Designing a minibinder against TusC

The target is TusC, a sulfurtransferase complex subunit from Gammaproteobacteria: MSQPSKKILVVNRKSPYGSLRSREAIDTLLVASAYGVDVSALYLDDGVFQLVKSQHPEQIQSKNIAKMVSAFEMYDLKNIYVDEQSIAYRGLQAQDFVTPVKVLNTDQIKSLLHQQDQILSF

The starting binder has 86 residues: SILRRELGPDADEFIRKLEELVYEELGGDEEKIRRFKEMFERLGLEVIAAKMAKKALEKGKKPAEPSPEFLEIAFELFELELEAAQ

The two are predicted to dock like this:
Amino acid sequence: MSQPSKKILVVNRKSPYGSLRSREAIDTLLVASAYGVDVSALYLDDGVFQLVKSQHPEQIQSKNIAKMVSAFEMYDLKNIYVDEQSIAYRGLQAQDFVTPVKVLNTDQIKSLLHQQDQILSF
Amino acid sequence: SILRRELGPDADEFIRKLEELVYEELGGDEEKIRRFKEMFERLGLEVIAAKMAKKALEKGKKPAEPSPEFLEIAFELFELELEAAQ
Repeated sequence: MSQPSKKILVVNRKSPYGSLRSREAIDTLLVASAYGVDVSALYLDDGVFQLVKSQHPEQIQSKNIAKMVSAFEMYDLKNIYVDEQSIAYRGLQAQDFVTPVKVLNTDQIKSLLHQQDQILSF
Repeated sequence: SILRRELGPDADEFIRKLEELVYEELGGDEEKIRRFKEMFERLGLEVIAAKMAKKALEKGKKPAEPSPEFLEIAFELFELELEAAQ
């Protein structure tokens, strides 16, 4: 990369169970990361369930999303952010997730949003 | 290709090994192999493979073939690709 890259944030609000957008968001994250884009992901509301380890080995929509999320480390996608209030409200902790995350409080999320050149909401 | 850019002459052996391993995993099913290659390009897996091979070169290793970790993830992504098409 010979020029300064723009900072792009992908925001995920929707549950994996009923949203077709989750796959599009993950594809965007993987492709952008592979090609050296400064991309980050923020998970809030029901979107935090996209990161949860599968409880069953069966083929279900949430298991499919979790397997795609497991590729984030190989793609060197490290800036995975999760809303503290969203996980607290839903009884989730960082160890429930298939990939390492950074838990942010409200002020940190506001700062994150202000730093982005572009925000893509799914 | 980006593999040739990053690996130079070693890219031919790497690509040949990758193609062999994909052929074996998919049982020689030419339609699945074609779809795997399409997914491989779409998700930038060639770029990821090149980055991993370049890191091995920097450590003095010869990256003659894709790592088992890389292949595992690539095939899992492909299984999900096939399920999504149903």

The site is mostly helical. Target Leu30, Val31, Ala34, Tyr35, Met68, Ala71, Met74 and Tyr75 offer a largely nonpolar surface, accompanied by polar Arg23, Asp27, Asn64, Lys67 and Asp76. The binder meets it with its third, fourth and fifth helices.

Every structure and outcome here is a model's prediction, not an experimental finding. Each candidate carries mutations to the template, the best binder so far, and is compared with it.

Does mutating isoleucine 48 to arginine make binding tighter, looser or the same?

Result: Looser, by prediction. Binder Ile48, in helix 4, rests against target Ala34, Met74 and Tyr75. Arginine keeps Tyr75 and hydrogen-bonds to the Met74 backbone, but gives up the other packing. A charged group is probably a poor fit for this nonpolar patch.

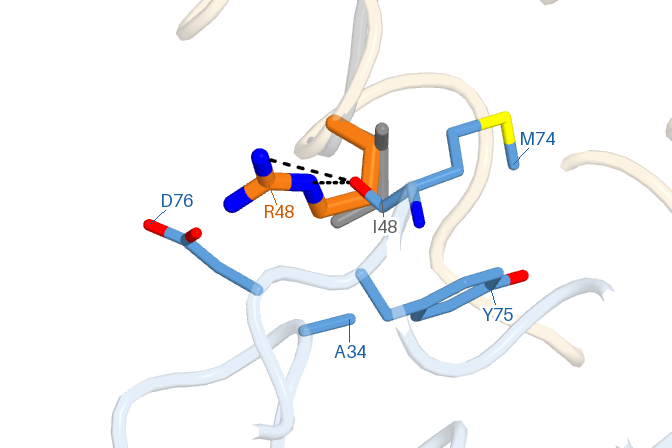
Isoleucine 48 to arginine, with the old side chain gray, the new one orange, and target Ala34, Met74, Tyr75 and Asp76 blue. Here and below, any dashes link polar atoms that lie close in one sampled model; the text counts only contacts that most of the models share.

How do leucine 45 to phenylalanine, isoleucine 48 to valine, glutamate 69 to aspartate and glutamate 83 to phenylalanine alter the interaction?

Result: The modelled interaction is diminished. Binder Phe45 stays against target Tyr75 and adds a backbone hydrogen bond, but Val48 falls short of target Ala34 and Phe83 finds no lasting partner. Binder Arg42 also nears the similarly charged target Arg23. No single mutation can be blamed.

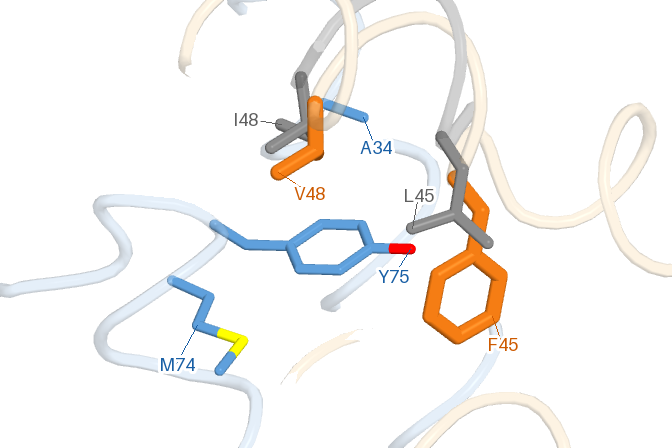
Isoleucine 48 to valine and leucine 45 to phenylalanine, beside target Ala34, Met74 and Tyr75.

What does glutamate 58 to arginine do to binding?

Result: It leaves predicted binding about as it is, and the template stays. Neither side chain at this helix 4 position engages the target, which may be why reversing the charge matters little.

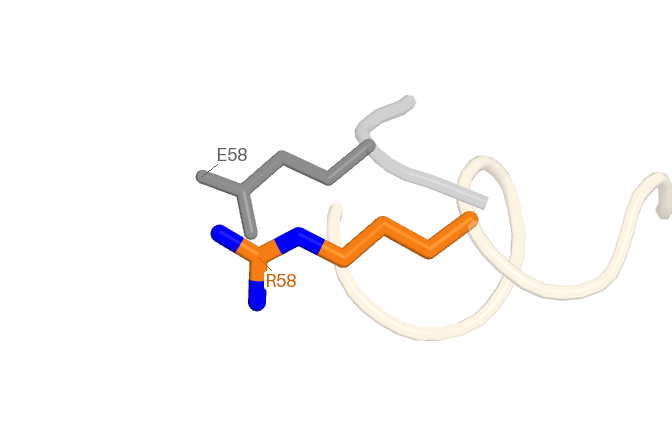
Glutamate 58 to arginine, with no target residue near enough to draw.

Is binding tighter, looser or the same with isoleucine 48 to valine and glutamate 76 to aspartate?

Result: Tighter in the model, so both mutations enter the template. Binder Val48 keeps target Met74 and Tyr75 but loses Ala34. In helix 5, binder Asp76 lies against target Lys67 without glutamate's salt bridge. These losses do not explain the gain, and neither mutation is tested alone.

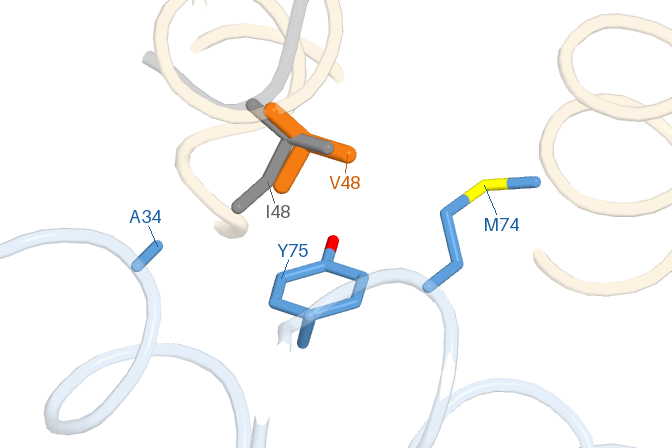
Isoleucine 48 to valine, beside target Ala34, Met74 and Tyr75.

How does methionine 52 to valine alter the interaction?

Result: The computed interaction is essentially unaltered, and the mutation is not kept. Either nonpolar side chain reaches target Met74 from helix 4. The template's hydrogen bond from binder Lys51 to the target Ala34 backbone disappears at no evident cost.

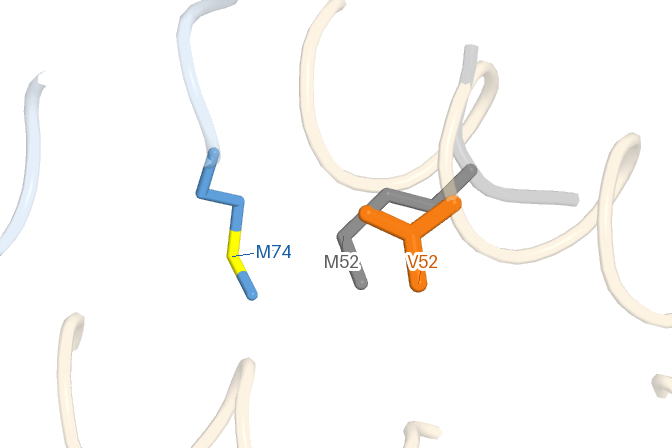
Methionine 52 to valine, beside target Met74.

How do leucine 43 to alanine and leucine 80 to lysine change binding?

Result: They severely erode predicted binding. Binder Leu80, in helix 5, lies against target Asn64, Lys67 and Met68. Lysine keeps only Met68 of these and presses against target Arg23, where the positive charges may repel. Binder Ala43 retains its backbone hydrogen bond to target Tyr75, but neighbouring Arg42 loses its salt bridge to target Asp27. Either mutation could contribute.

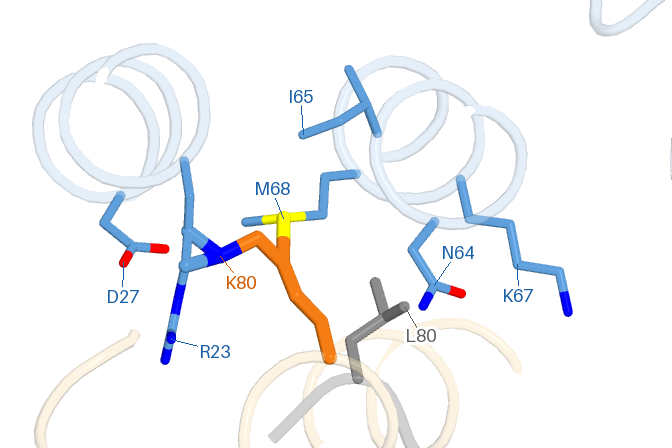
Leucine 80 to lysine, near target Arg23, Asp27, Asn64, Lys67 and Met68.

What is the verdict on leucine 45 to serine with isoleucine 73 to alanine: tighter, looser or the same?

Result: Much looser, by prediction. Binder Ser45 trades packing against target Tyr75 for a hydrogen bond, while Ala73, in helix 5, no longer reaches target Ala71 and Met74. Binder Val48 picks up target Ala34, apparently too little to replace the lost nonpolar contact.

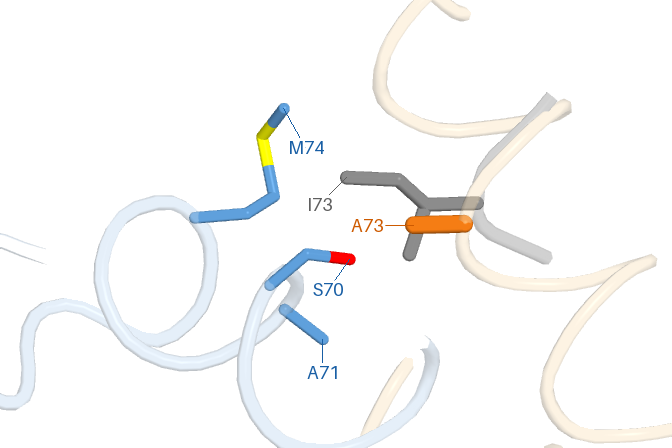
Isoleucine 73 to alanine, beside target Ser70, Ala71 and Met74.

How is the interaction altered by lysine 51 to glutamate, glutamate 69 to tryptophan, phenylalanine 70 to tyrosine and glutamate 83 to arginine?

Result: The modelled interaction is greatly diminished. In the template, Lys51 and Glu83 hydrogen-bond to target Ala34 and Asn64 respectively, while Phe70 meets target Met74 and Glu69 grazes it. The candidate cannot be placed reliably on the target, so its contacts offer no explanation.

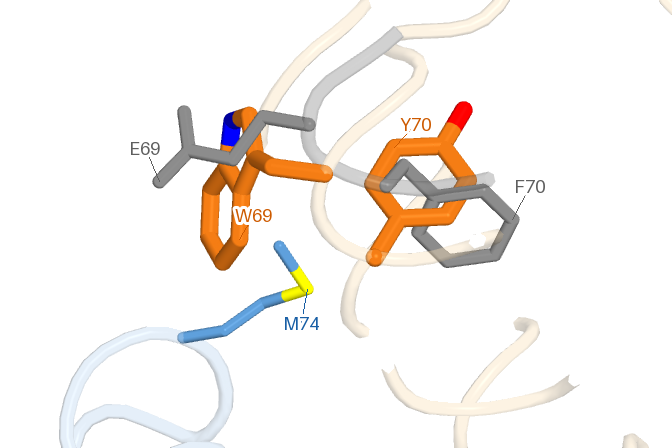
Glutamate 69 to tryptophan and phenylalanine 70 to tyrosine, overlaid on the template's pose near target Met74.

What does glycine 44 to leucine do to binding?

Result: It erodes computed binding. Binder Gly44, in the loop between helices 3 and 4, only brushes target Ala34 and Tyr35. Leucine contacts both, plus Val31, while binder Val47 shifts from target Tyr35 to Ala34. The added bulk may disturb a turn that suits glycine's flexible backbone.

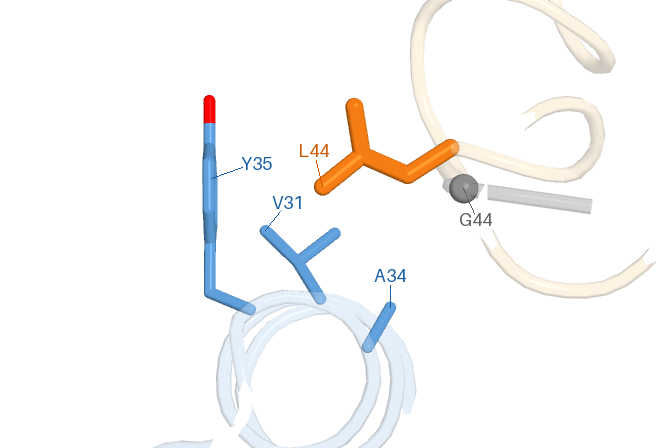
Glycine 44 to leucine, beside target Val31, Ala34 and Tyr35.

Do glycine 44 to arginine, leucine 45 to methionine, valine 48 to glutamate and leucine 77 to alanine leave binding tighter, looser or the same?

Result: Far looser in the model, with no trustworthy placement of the binder. The template's Leu45, Val48 and Leu77 together cover target Met68, Met74 and Tyr75. Adding charge and removing bulk there plausibly hurts, though the effects cannot be separated.

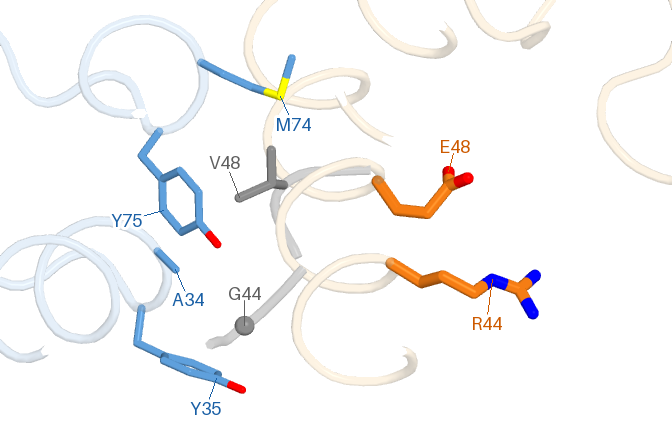
Valine 48 to glutamate and glycine 44 to arginine, overlaid on the template's pose near target Ala34, Tyr35, Met74 and Tyr75.

How does leucine 43 to valine alter the interaction?

Result: The predicted interaction is diminished. This helix 3 position keeps its backbone hydrogen bond to target Tyr75, so the contacts do not account for the decline.

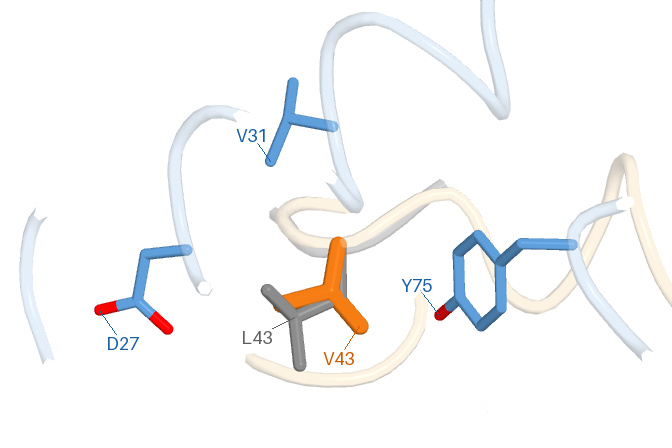
Leucine 43 to valine, beside target Asp27, Val31 and Tyr75.

How does leucine 80 to alanine change binding?

Result: It boosts predicted binding and joins the template. Binder Ala80 gives up target Asn64 and Lys67 but keeps Met68 and a backbone hydrogen bond to Arg23. Binder Leu77 now reaches target Ala71, and binder Ala84 meets target Arg23. The smaller side chain may let helix 5 settle more snugly.

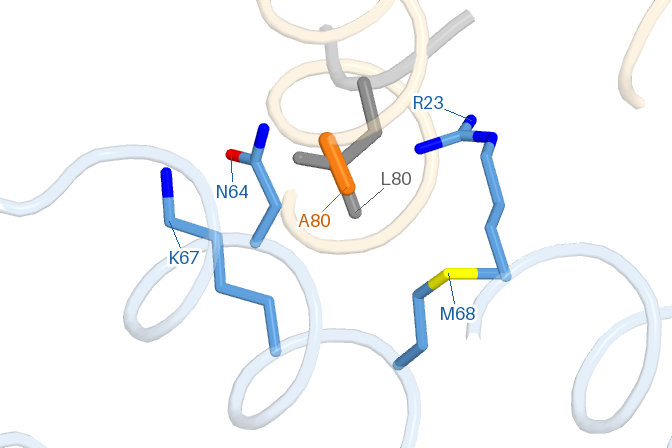
Leucine 80 to alanine, near target Arg23, Asn64, Lys67 and Met68.

Is binding tighter, looser or the same after arginine 42 to valine and leucine 45 to alanine?

Result: Much looser, as computed. Binder Val42 escapes the like charge of target Arg23 but forfeits the salt bridge to Asp27, and binder Ala45 scarcely reaches target Tyr75. Either loss, or both, could be responsible.

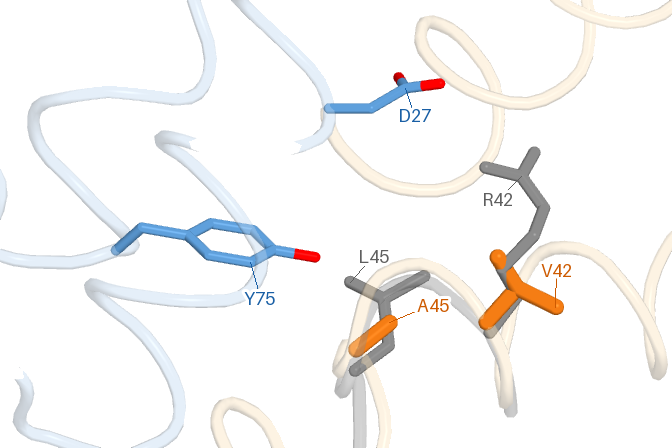
Arginine 42 to valine and leucine 45 to alanine, beside target Asp27 and Tyr75.

How do leucine 43 to isoleucine, lysine 51 to leucine, glutamate 83 to histidine and alanine 84 to aspartate alter the interaction?

Result: The modelled interaction is sharply diminished. Binder Ile43 gains target Val31, and Asp84 forms a salt bridge with target Arg23. However, binder Leu51 loses the hydrogen bond to target Ala34, and His83 rests against target Asn64 in place of glutamate's salt bridge to Lys67. The lost polar links may outweigh the gains.

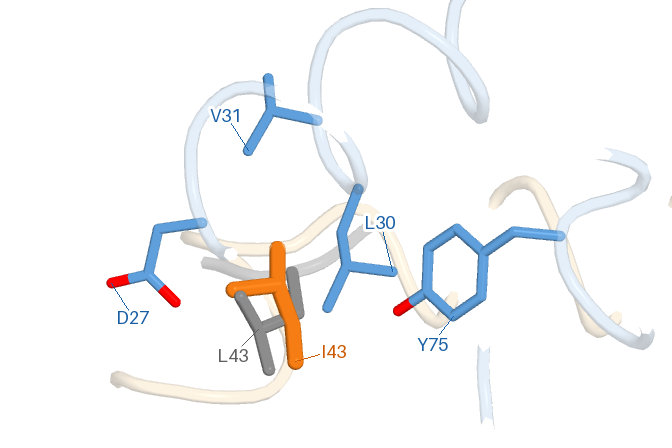
Leucine 43 to isoleucine, beside target Asp27, Leu30, Val31 and Tyr75.

What do leucine 77 to phenylalanine and glutamate 83 to lysine do to binding?

Result: They erode expected binding. Binder Phe77 adds target Leu30 and Tyr75 to its contacts, but Lys83 cannot pair with the positive target Lys67, and binder Ala84 leaves target Arg23. The charge reversal, the bulkier ring or both may be the cause.

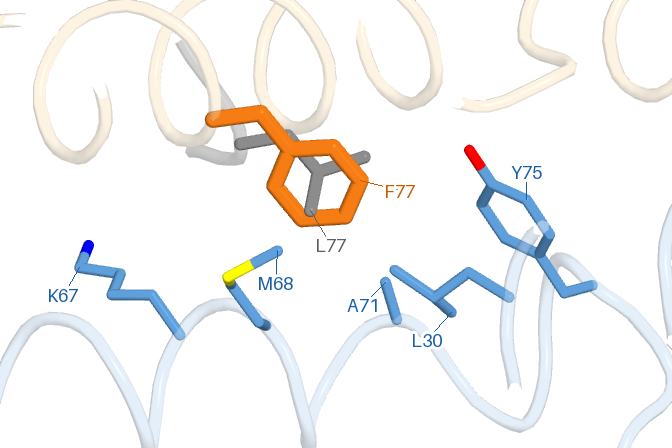
Leucine 77 to phenylalanine, near target Leu30, Lys67, Met68, Ala71 and Tyr75.

Is binding tighter, looser or the same with lysine 55 to arginine, proline 66 to valine, aspartate 76 to asparagine and alanine 80 to leucine?

Result: Looser, by prediction. Binder Arg55 preserves a salt bridge to target Asp76, Val66 stays clear of the target, and binder Asn76 only skims target Lys67. Binder Leu80 regains its former packing as Ala84 loses target Arg23. This fits the earlier preference for alanine at 80, though the other mutations may contribute.

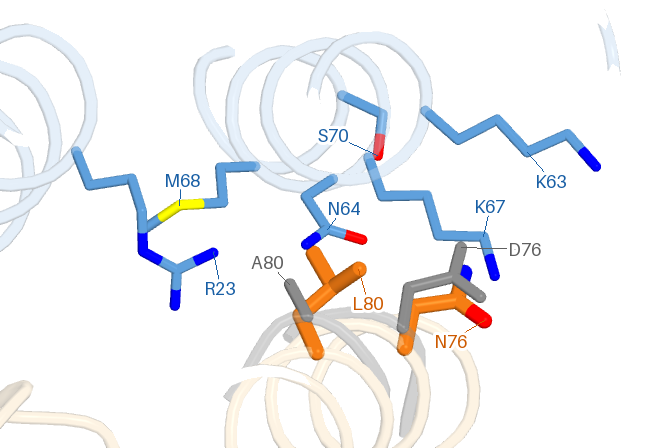
Alanine 80 to leucine and aspartate 76 to asparagine, near target Arg23, Asn64, Lys67 and Met68.

How do alanine 53 to glycine, lysine 55 to arginine, proline 66 to valine and isoleucine 73 to threonine change binding?

Result: They boost predicted binding, and all four are kept. Binder Thr73, branched like isoleucine, still meets target Ala71 and Met74 while losing Ser70. Binder Arg55 maintains the bridge to target Asp76, and Gly53 and Val66 make no lasting target contact. The contacts do not reveal which mutation helps.

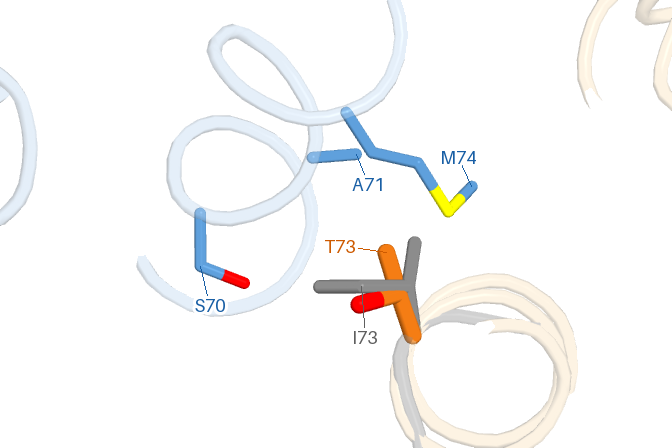
Isoleucine 73 to threonine, beside target Ser70, Ala71 and Met74.

This candidate is the best overall, with predicted binding far better than at the start: SILRRELGPDADEFIRKLEELVYEELGGDEEKIRRFKEMFERLGLEVVAAKMGKRALEKGKKPAEVSPEFLETAFDLFEAELEAAQ

It carries Val48, Gly53, Arg55, Val66, Thr73, Asp76 and Ala80, and its interface is modelled with confidence.

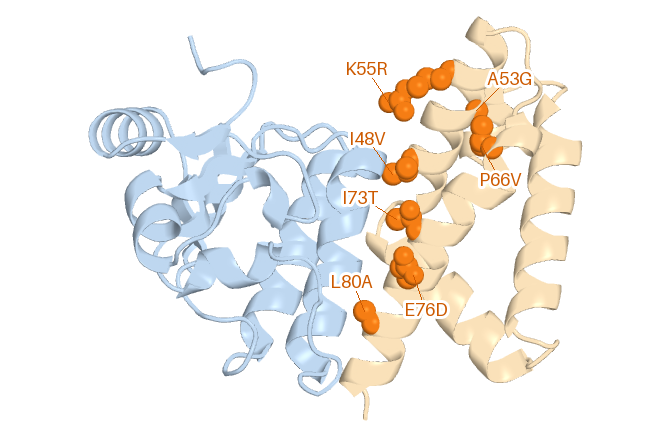
The whole final complex, with the target pale blue, the binder pale orange and the mutated side chains as orange spheres.

What does TusC want from a binder? The predictions favor nonpolar cover for target Met74 and Tyr75, supplied by binder Leu45, Val48, Met52 and Phe70. Binder position 73 should be large enough to reach target Ala71 and Met74, with leucine at 77 against target Leu30, Met68 and Ala71. Single mutations support leucine at binder position 43 and small residues at 44 and 80, namely glycine and alanine. The favored design also matches charges, pairing binder Arg42 with target Asp27, binder Arg55 with target Asp76, and binder Glu79 and Glu83 with target Lys67.

The predictions argue against charge at binder position 48 and bulk at 44 or 80, even where that bulk adds contacts. Less certainly, because the mutations come in groups, they also discourage shrinking Leu45, cutting position 73 down to alanine, and removing the charges of Arg42 or Glu83.